# Mutating a minibinder against a bacterial DUF5943 protein

The target is a bacterial DUF5943 domain-containing protein, possibly a single domain of it: MTQAPQVPIEVDEETGRWSTDGLPMVYVPVHFFLNNHRAIESEIGVERYAQILYTAGYESAWTWCEAEASTHGLVGEDIFRHYLDRLSKRGWAKFTVRHLDPVELRATIEVRNSIFADDSQEESQDYMFTGWFAGAMDQITGKRGLAMCRQVRGETQEAEGLFEVSRRVQ

The starting design is a 78-residue minibinder: SDEEEAEKILRDFLKELKKSDSSDGSSVTVPVKNSKMLKIVDKFADELLALAEKKNGRFGIMMREDKNGNQTYTLTVQ

A model of the two together, with the target as the first chain:
């Protein structure tokens, strides 16, 4: 049965705070998030906003993966797979690892049903995902700046997004 | 040439960062049109990463591609 949410939600009755996996959470409709994205992108432009999203996403992924690896005793590719599994369970999109080789810093991630899929104006949101994936890969190595991620753009529309993680050169 | 221009931009950025004892959230963006330009980016990425660590800061590198396939690389030290 997969129709109920598959993430634990904890509520601190004294404070009213929600959490999942020890991470403070707020439950909002997708359009609230997208309206904020659209407003910021409109004000500062796609290029500047993409940089902000990538940098913030990279740091969030690194920090989260580091904490989860410590908490659950995860190493190597298990950290990366765990991260994408939890993202998939939180409603961002369905993330599927098609290829993962942490020795070579290579991964291919398929993204389906993204909250951004129907918003043609938000090109900068793709850089949030690239930031997440690069940050998670670098966390596995313990070294920053080794990996980068790009969206593979092509003529096929079989997946809503295909992302490749690789060493920043080759 | 495009290669010489990209190298000058990156070298000037590195030089400017070396003048400071701390990072201030600076970034530089260069176009990459061929493999020679990418090798130039990689060389300076190594230097900027080392500099960022020396400053107790962070290095980042992002590639952006527009609809026409034009690629830019942004290197960040913060």
């Amino acid at each position: 049965m997969t129709q109920a949410p598959q993430v634990p939600i904890e509520v601190d009755e004294e404070t009213g705070r929600w959490s999942t996996d020890g991470l403070p959470m707020v439950y909002v409709p997708v359009h609230f998030f997208l309206n904020n994205h659209r407003a910021i992108e409109s004000e500062i432009g796609v290029e500047r906003y993409a940089q902000i999203l990538y940098t913030a996403g990279y740091e969030s992924a690194w920090t989260w993966c580091e904490a989860e690896a410590s908490t659950h005793g995860l190493v190597g590719e298990d950290i990366f797979r765990h991260y994408l599994d939890r993202l998939s369970k939180r409603g961002w999109a369905k993330f599927t690892v098609r290829h993962l080789d942490p020795v070579e810093l290579r991964a291919t991630i398929e993204v389906r049903n993204s909250i951004f899929a129907d918003d043609s104006q938000e090109e900068s949101q793709d850089y949030m995902f690239t930031g997440w994936f690069a940050g998670a890969m670098d966390q596995i190595t313990g070294k920053r700046g080794l990996a980068m991620c790009r969206q593979v753009r092509g003529e096929t529309q079989e997946a809503e997004g295909l992302f490749e993680v690789s060493r920043r050169v080759q | 040439s495009d290669e010489e221009e990209a190298e000058k931009i990156l070298r000037d950025f590195l030089k400017e960062l070396k003048k400071s004892d701390s990072s201030d959230g600076s970034s530089v963006t260069v176009p990459v049109k061929n493999s020679k330009m990418l090798k130039i980016v990689d060389k300076f990425a190594d230097e900027l990463l080392a500099l960022a660590e020396k400053k107790n800061g962070r290095f980042g590198i992002m590639m952006r591609e527009d609809k026409n396939g034009n690629q830019t690389y942004t290197l960040t030290v913060q």

The site combines a helical surface of the target, including A50, Q51, Y54, E59 and Y127, with strand residues M148 and R150 and loop residues R144, G145, R168 and V169. The binder lays its second strand across this surface and brings its second helix up to the target's R168. All structures and binding effects described here are computed predictions, with no laboratory measurement behind them. Each round mutates the baseline, the best design up to that point.

## Round 1: L38I/I61V/R64N/Q78I

With L38I/I61V/R64N/Q78I the design is predicted to bind worse, and it is dropped. In the baseline's second strand, I61 makes a backbone hydrogen bond to the target's Y54 and rests against M148 and R168, while binder R64 lies against target Y127. Shortening both side chains could loosen that fit; the binder's L38 and Q78 only graze the target. The variant cannot be placed reliably, so its new contacts are unknown.

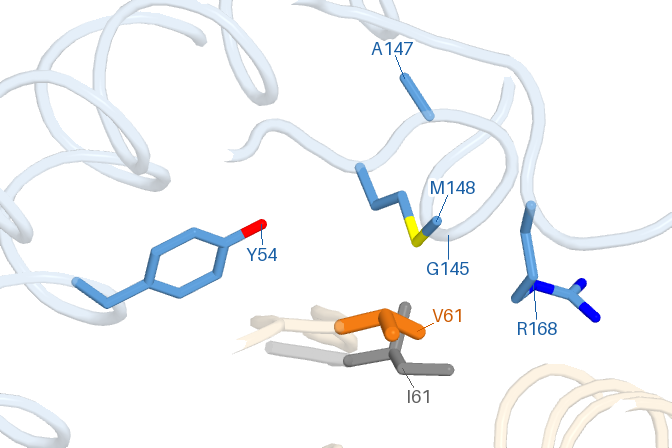
I61V near target Y54, M148 and R168, with the old side chain in gray, the new one in orange and target residues in blue. Each close-up shows one of several predicted models, with close polar atoms joined by dashes; a bond that most other predictions lack is treated as absent in the text.

## Round 2: D42E/A45E/D46S/R58M

D42E/A45E/D46S/R58M sends computed binding sharply down, and the baseline stands. On the binder's second helix, D42 and D46 form salt bridges with target R168, and A45 sits against it. On the second strand, R58 pairs with target E59. The mutations remove two of these charges, lengthen the third and enlarge the alanine. No dependable pose emerges, but disrupted charge pairing is a reasonable explanation.

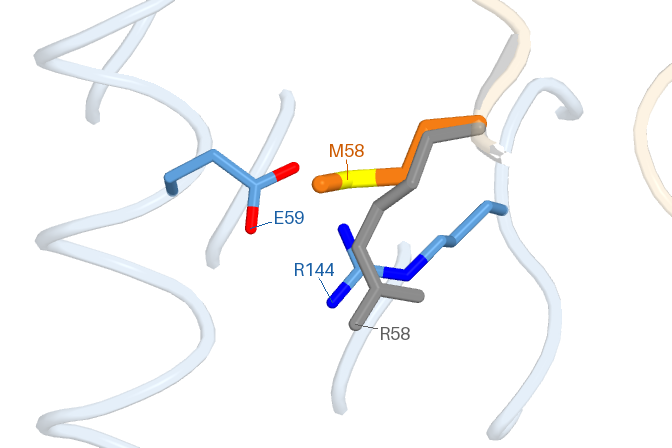
R58M overlaid on the baseline pose, with target E59 and R144.

## Round 3: M62S/T74L

The modelled interface deteriorates badly with M62S/T74L, which is discarded. Binder M62 reaches from the second strand into a largely nonpolar patch formed by target A50, Q51, Y54 and Y127. A small, polar serine would probably leave it unfilled. Binder T74, on the third strand, also touches Q51, and with the variant's pose uncertain the two effects cannot be separated.

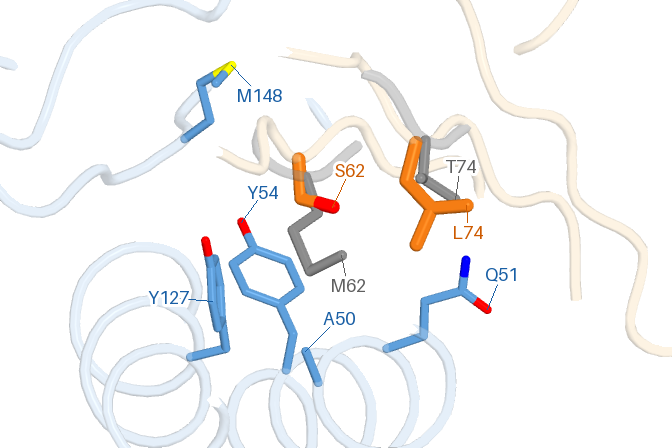
M62S/T74L on the baseline pose, with target A50, Q51, Y54, Y127 and M148.

## Round 4: L38M/A45R/R58L/M62Y

L38M/A45R/R58L/M62Y is predicted to bind much worse and is not kept. The model finds no convincing placement, and there are several possible causes. Tyrosine is broader and stiffer than the methionine in the target's Y54 patch, binder R45 would put a positive charge beside target R168, and binder L58 cannot form the salt bridge to target E59.

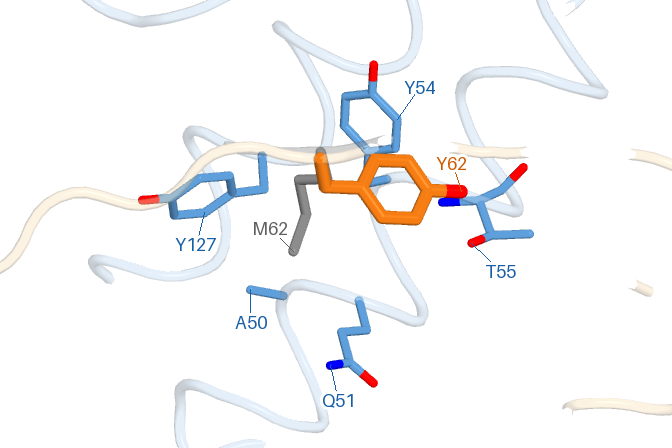
M62Y superimposed on the baseline pose, among target A50, Q51, Y54, T55 and Y127.

## Round 5: D42L/M62L

Computed binding falls steeply for D42L/M62L, leaving the baseline unchanged. Leucine at binder position 42 gives up a salt bridge to target R168. At 62 it preserves hydrophobicity but is branched and shorter than methionine, so it may fit less well between target Y54 and Y127. The pose is unresolved, and either mutation could be responsible.

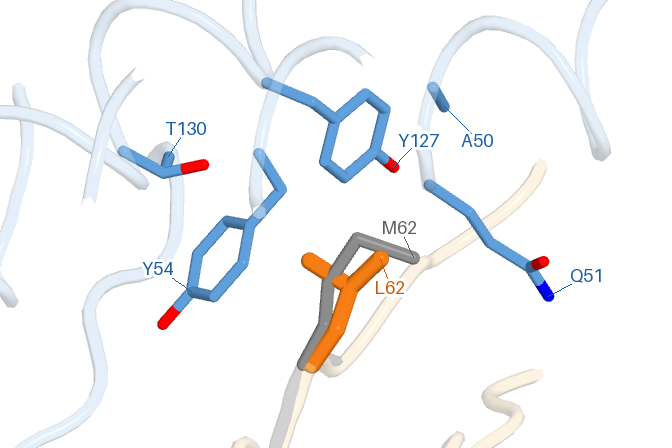
D42L/M62L is represented by M62L on the baseline pose, with target A50, Q51, Y54, Y127 and T130.

## Round 6: L38F/D42E/R58N/E65R

L38F/D42E/R58N/E65R makes the modelled interface far worse and is set aside. It alters the binder's charge pairs with target R168 and E59, and adds bulk at the peripheral position 38. Binder E65 hydrogen-bonds to target Y127 through backbone, which arginine could in principle still do, so the charge reversal seems the more relevant change there. Without a trustworthy pose, this remains conjecture.

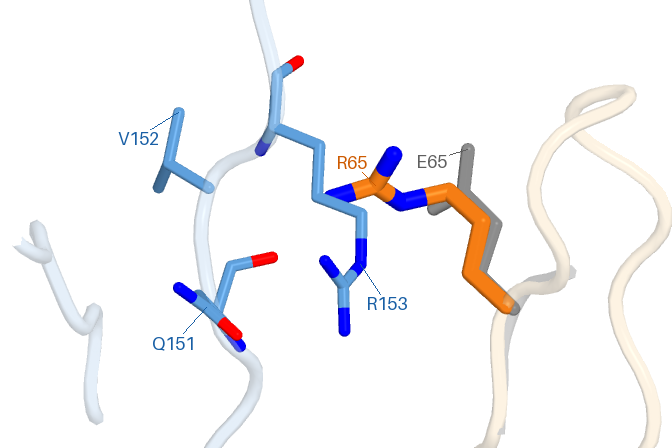
E65R placed on the baseline pose, near target Q151, V152 and R153.

## Round 7: L49A/F59V

With L49A/F59V, predicted binding drops a long way, and the variant is rejected. Binder L49, on the second helix, only brushes target R144, and binder F59 lies against target G145. Such modest contacts hardly explain the loss of a reliable pose. Shrinking both hydrophobic residues may instead weaken the binder's own packing between helix and sheet.

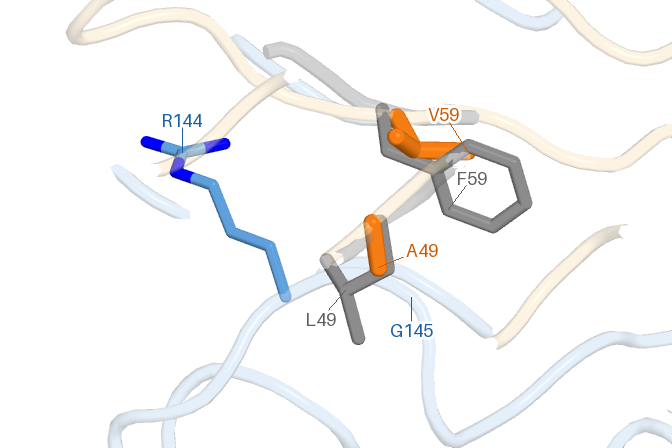
F59V and L49A overlaid on the baseline pose, beside target R144 and G145.

## Round 8: E65R/T74V

E65R/T74V is also predicted to bind far worse, with no secure placement, and the starting design remains the baseline. Valine keeps the shape of binder T74 but removes its hydroxyl next to target Q51. Arginine at binder position 65 might be repelled by the target's R150 or R153, which would fit round 6 too, but it is never tested alone.

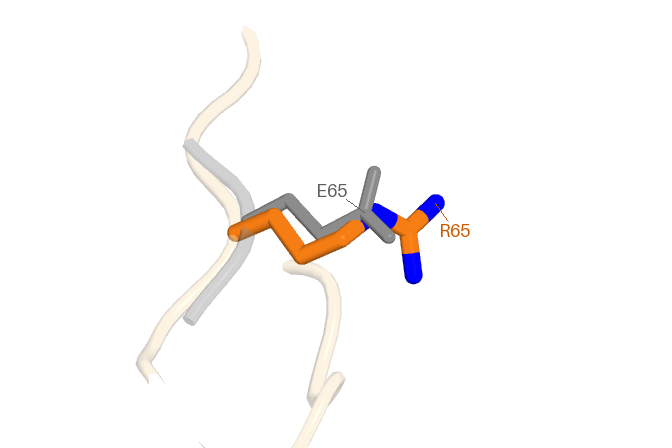
E65R on the baseline pose, with no target residue near enough to be drawn.

## Round 9: L38A/G60Y

The modelled interface improves greatly with L38A/G60Y, which becomes the baseline. Binder G60 has no side chain and makes no steady contact. The tyrosine replacing it rests against the target's T55 and Y58 and hydrogen-bonds to E59, an arrangement suited to a nonpolar ring with a polar tip. Binder A38 retains just a faint contact with target V169, and binder T74 eases away from Q51. The new contacts point to Y60 as the main contributor, though the two mutations arrive together.

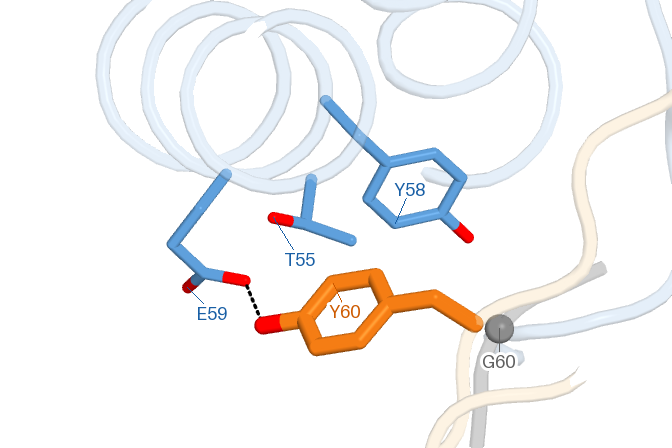
G60Y with target T55, Y58 and E59.

## Round 10: M63Y/Q71E

M63Y/Q71E raises computed binding, and both mutations are carried forward. Binder Y63 lies against target M148 and R150, just as the methionine does. Position 71, on the binder's third strand, has no steady contact as either glutamine or glutamate. The contacts therefore leave the gain unexplained, although a negative charge in the neighborhood of target R150 could help.

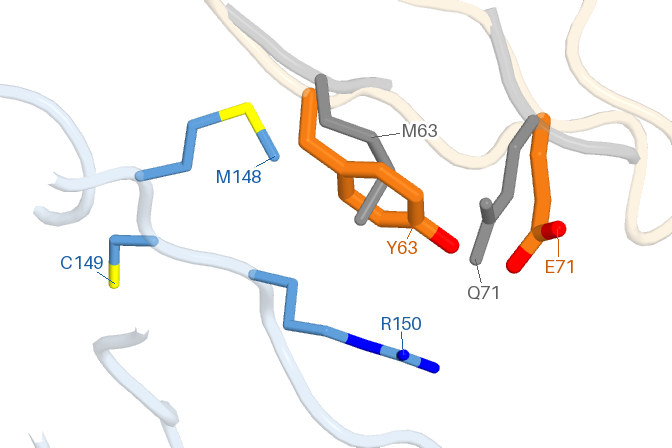
M63Y/Q71E beside target M148, C149 and R150.

## Round 11: E53M/Y63F

Predicted binding is essentially unchanged by E53M/Y63F, so the baseline is retained. Binder F63 meets the same target residues as tyrosine, M148 and R150, suggesting that the hydroxyl adds little. Position 53, on the binder's second helix, makes no lasting contact before or after.

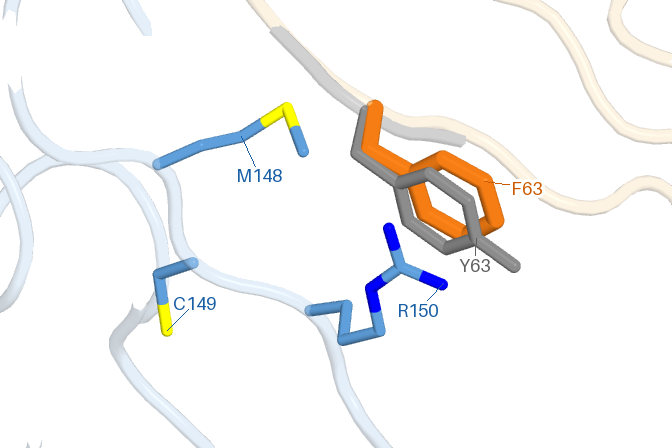
Y63F against target M148, C149 and R150.

## Round 12: E65P/Y73E

E65P/Y73E causes a large deterioration of the modelled interface and goes no further. In this baseline, binder E65 only skims target E123, Y127 and R153, but proline removes a backbone NH and could distort the second strand. Glutamate at 73 replaces a binder ring resting on target M148 with a charge poorly suited to that nonpolar side chain. Both explanations are tentative, since the variant has no well-defined pose.

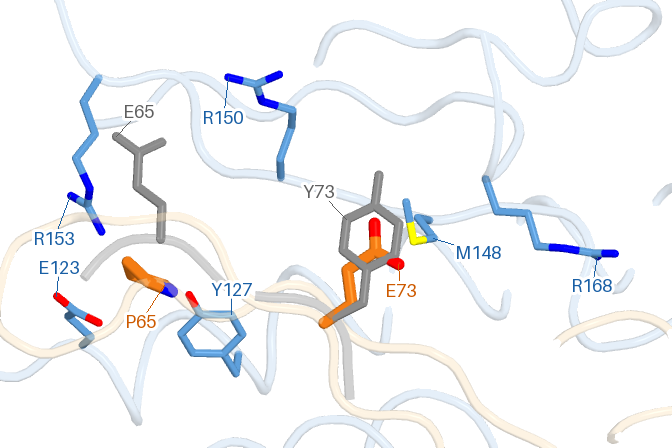
Y73E and E65P laid onto the baseline pose, with target E123, Y127, M148, R150, R153 and R168.

## Round 13: R58Y/Y63V

Computed binding holds about level with R58Y/Y63V, and neither mutation is adopted here. Tyrosine at binder position 58 still touches target R144, losing both the salt bridge to target E59 and the like-charge proximity to R144. Binder V63 keeps the contacts with target M148 and R150. Meanwhile, R150 gains a salt bridge from binder E71 and a hydrogen bond from binder Y73, perhaps because valine leaves more room. Gains and losses may simply cancel.

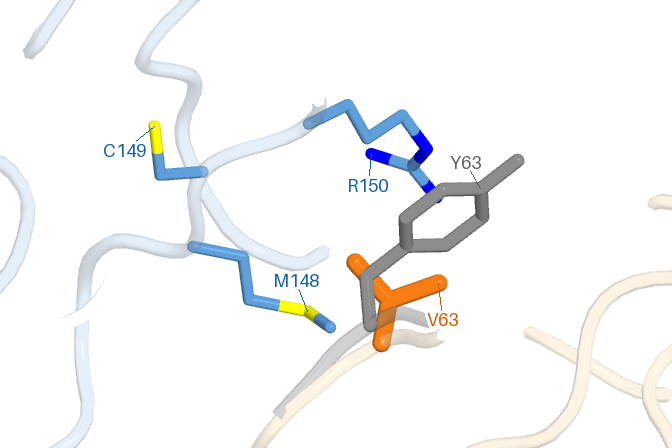
Y63V with target M148, C149 and R150.

## Round 14: A45E/D46Y

A45E/D46Y is predicted to bind far worse, and the baseline stays. Both binder positions face target R168: tyrosine removes the D46 salt bridge, and glutamate puts a longer side chain where alanine already touches the arginine. The model cannot settle on a pose. As in round 2, moving the acid from 46 to 45 apparently does not compensate, suggesting that its placement matters.

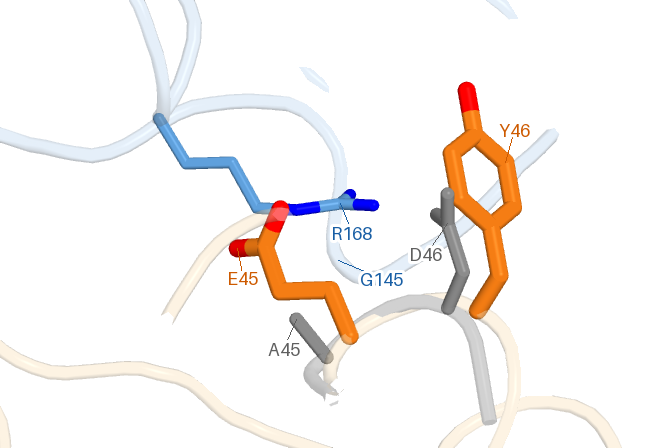
A45E/D46Y overlaid on the baseline pose, near target G145 and R168.

## Round 15: I9K/D21T/Y63V/E65V

Computed binding goes up with I9K/D21T/Y63V/E65V, giving a new baseline. Binder positions 9, in the first helix, and 21, in a loop, make no steady target contact. With V63, binder E71 and Y73 again bond to target R150, as in round 13, this time with binder R58 retained. Valine suits a strand, and binder V65 restores the backbone hydrogen bond to target Y127, while binder F59 loses its contact with G145. The added polar bonds plausibly explain the gain, but no single mutation can be credited.

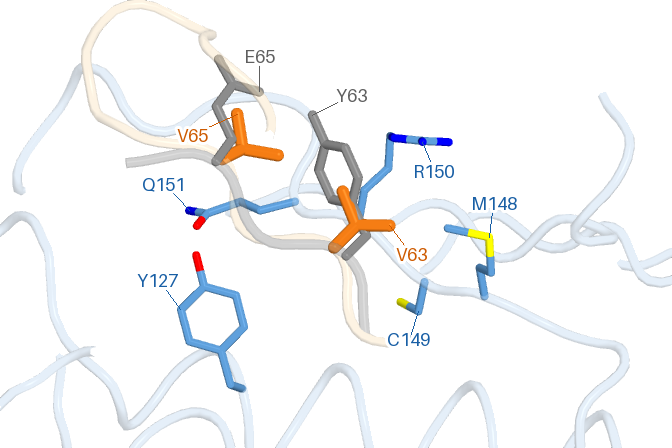
Y63V and E65V with target Y127, M148, C149, R150 and Q151.

## Round 16: T74N/Q78M

T74N/Q78M leaves the modelled interface about where it was and is not carried forward. Both positions are on the binder's third strand. Before and after, 74 only grazes target Q51 and 78 only grazes target T55, consistent with peripheral roles in this design.

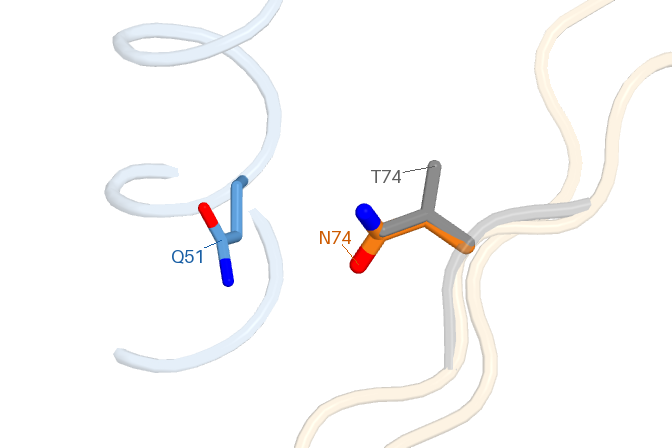
T74N beside target Q51.

## Round 17: R58A/Y60G/V63M/E71Q

With R58A/Y60G/V63M/E71Q, computed binding drops heavily, and the variant is dropped. It returns binder positions 60, 63 and 71 to their starting residues and truncates R58. That removes the ring against target T55 and Y58, both side-chain partners of target E59, and the salt bridge to target R150. No reliable pose remains. The result agrees with these contacts mattering collectively but cannot rank them.

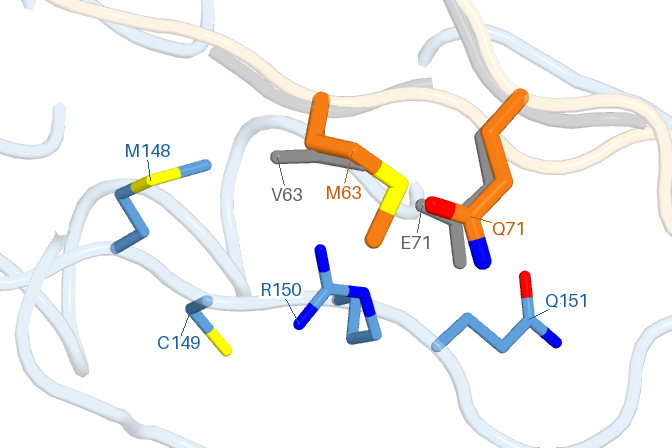
V63M and E71Q on the baseline pose, with target M148, C149, R150 and Q151.

## The best design

The best design comes from round 15 and carries I9K/D21T/L38A/G60Y/M63V/E65V/Q71E: SDEEEAEKKLRDFLKELKKSTSSDGSSVTVPVKNSKMAKIVDKFADELLALAEKKNGRFYIMVRVDKNGNETYTLTVQ

It is predicted to bind far better than the start, and its interface is modelled with confidence. Beyond the contacts already described, binder S27 and T76 hydrogen-bond to target Q51, binder T29 hydrogen-bonds to target E47, and binder K67 touches target E122.

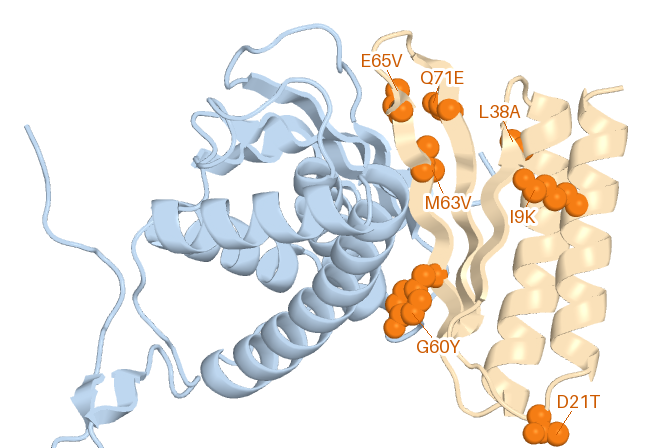
The final complex, with the target in pale blue, the binder in pale orange and side chains that differ from the start as orange spheres.

## What this target wants from a binder

The predictions favor a strand carrying tyrosine at binder position 60 against target T55, Y58 and E59, isoleucine at 61 against M148, and methionine at 62 in the patch around Y54 and Y127. Backbone hydrogen bonds from binder positions 61 and 65 reach those last two tyrosines. Position 63 accepts several largely hydrophobic side chains, with valine accompanying the fullest engagement of target R150 by binder E71 and Y73.

Around this strand, the predictions favor binder aspartates at 42 and 46, with a small alanine at 45, to hold target R168. Binder R58 pairs with target E59, although tyrosine is tolerated there alongside V63. Binder positions 53, 74 and 78 show some latitude.

The changes to avoid, all judged from combined mutations, are replacing binder M62, disturbing the residues facing target R168, putting arginine or proline at 65, making 73 acidic, shrinking L49 and F59 together, and returning 60 to glycine.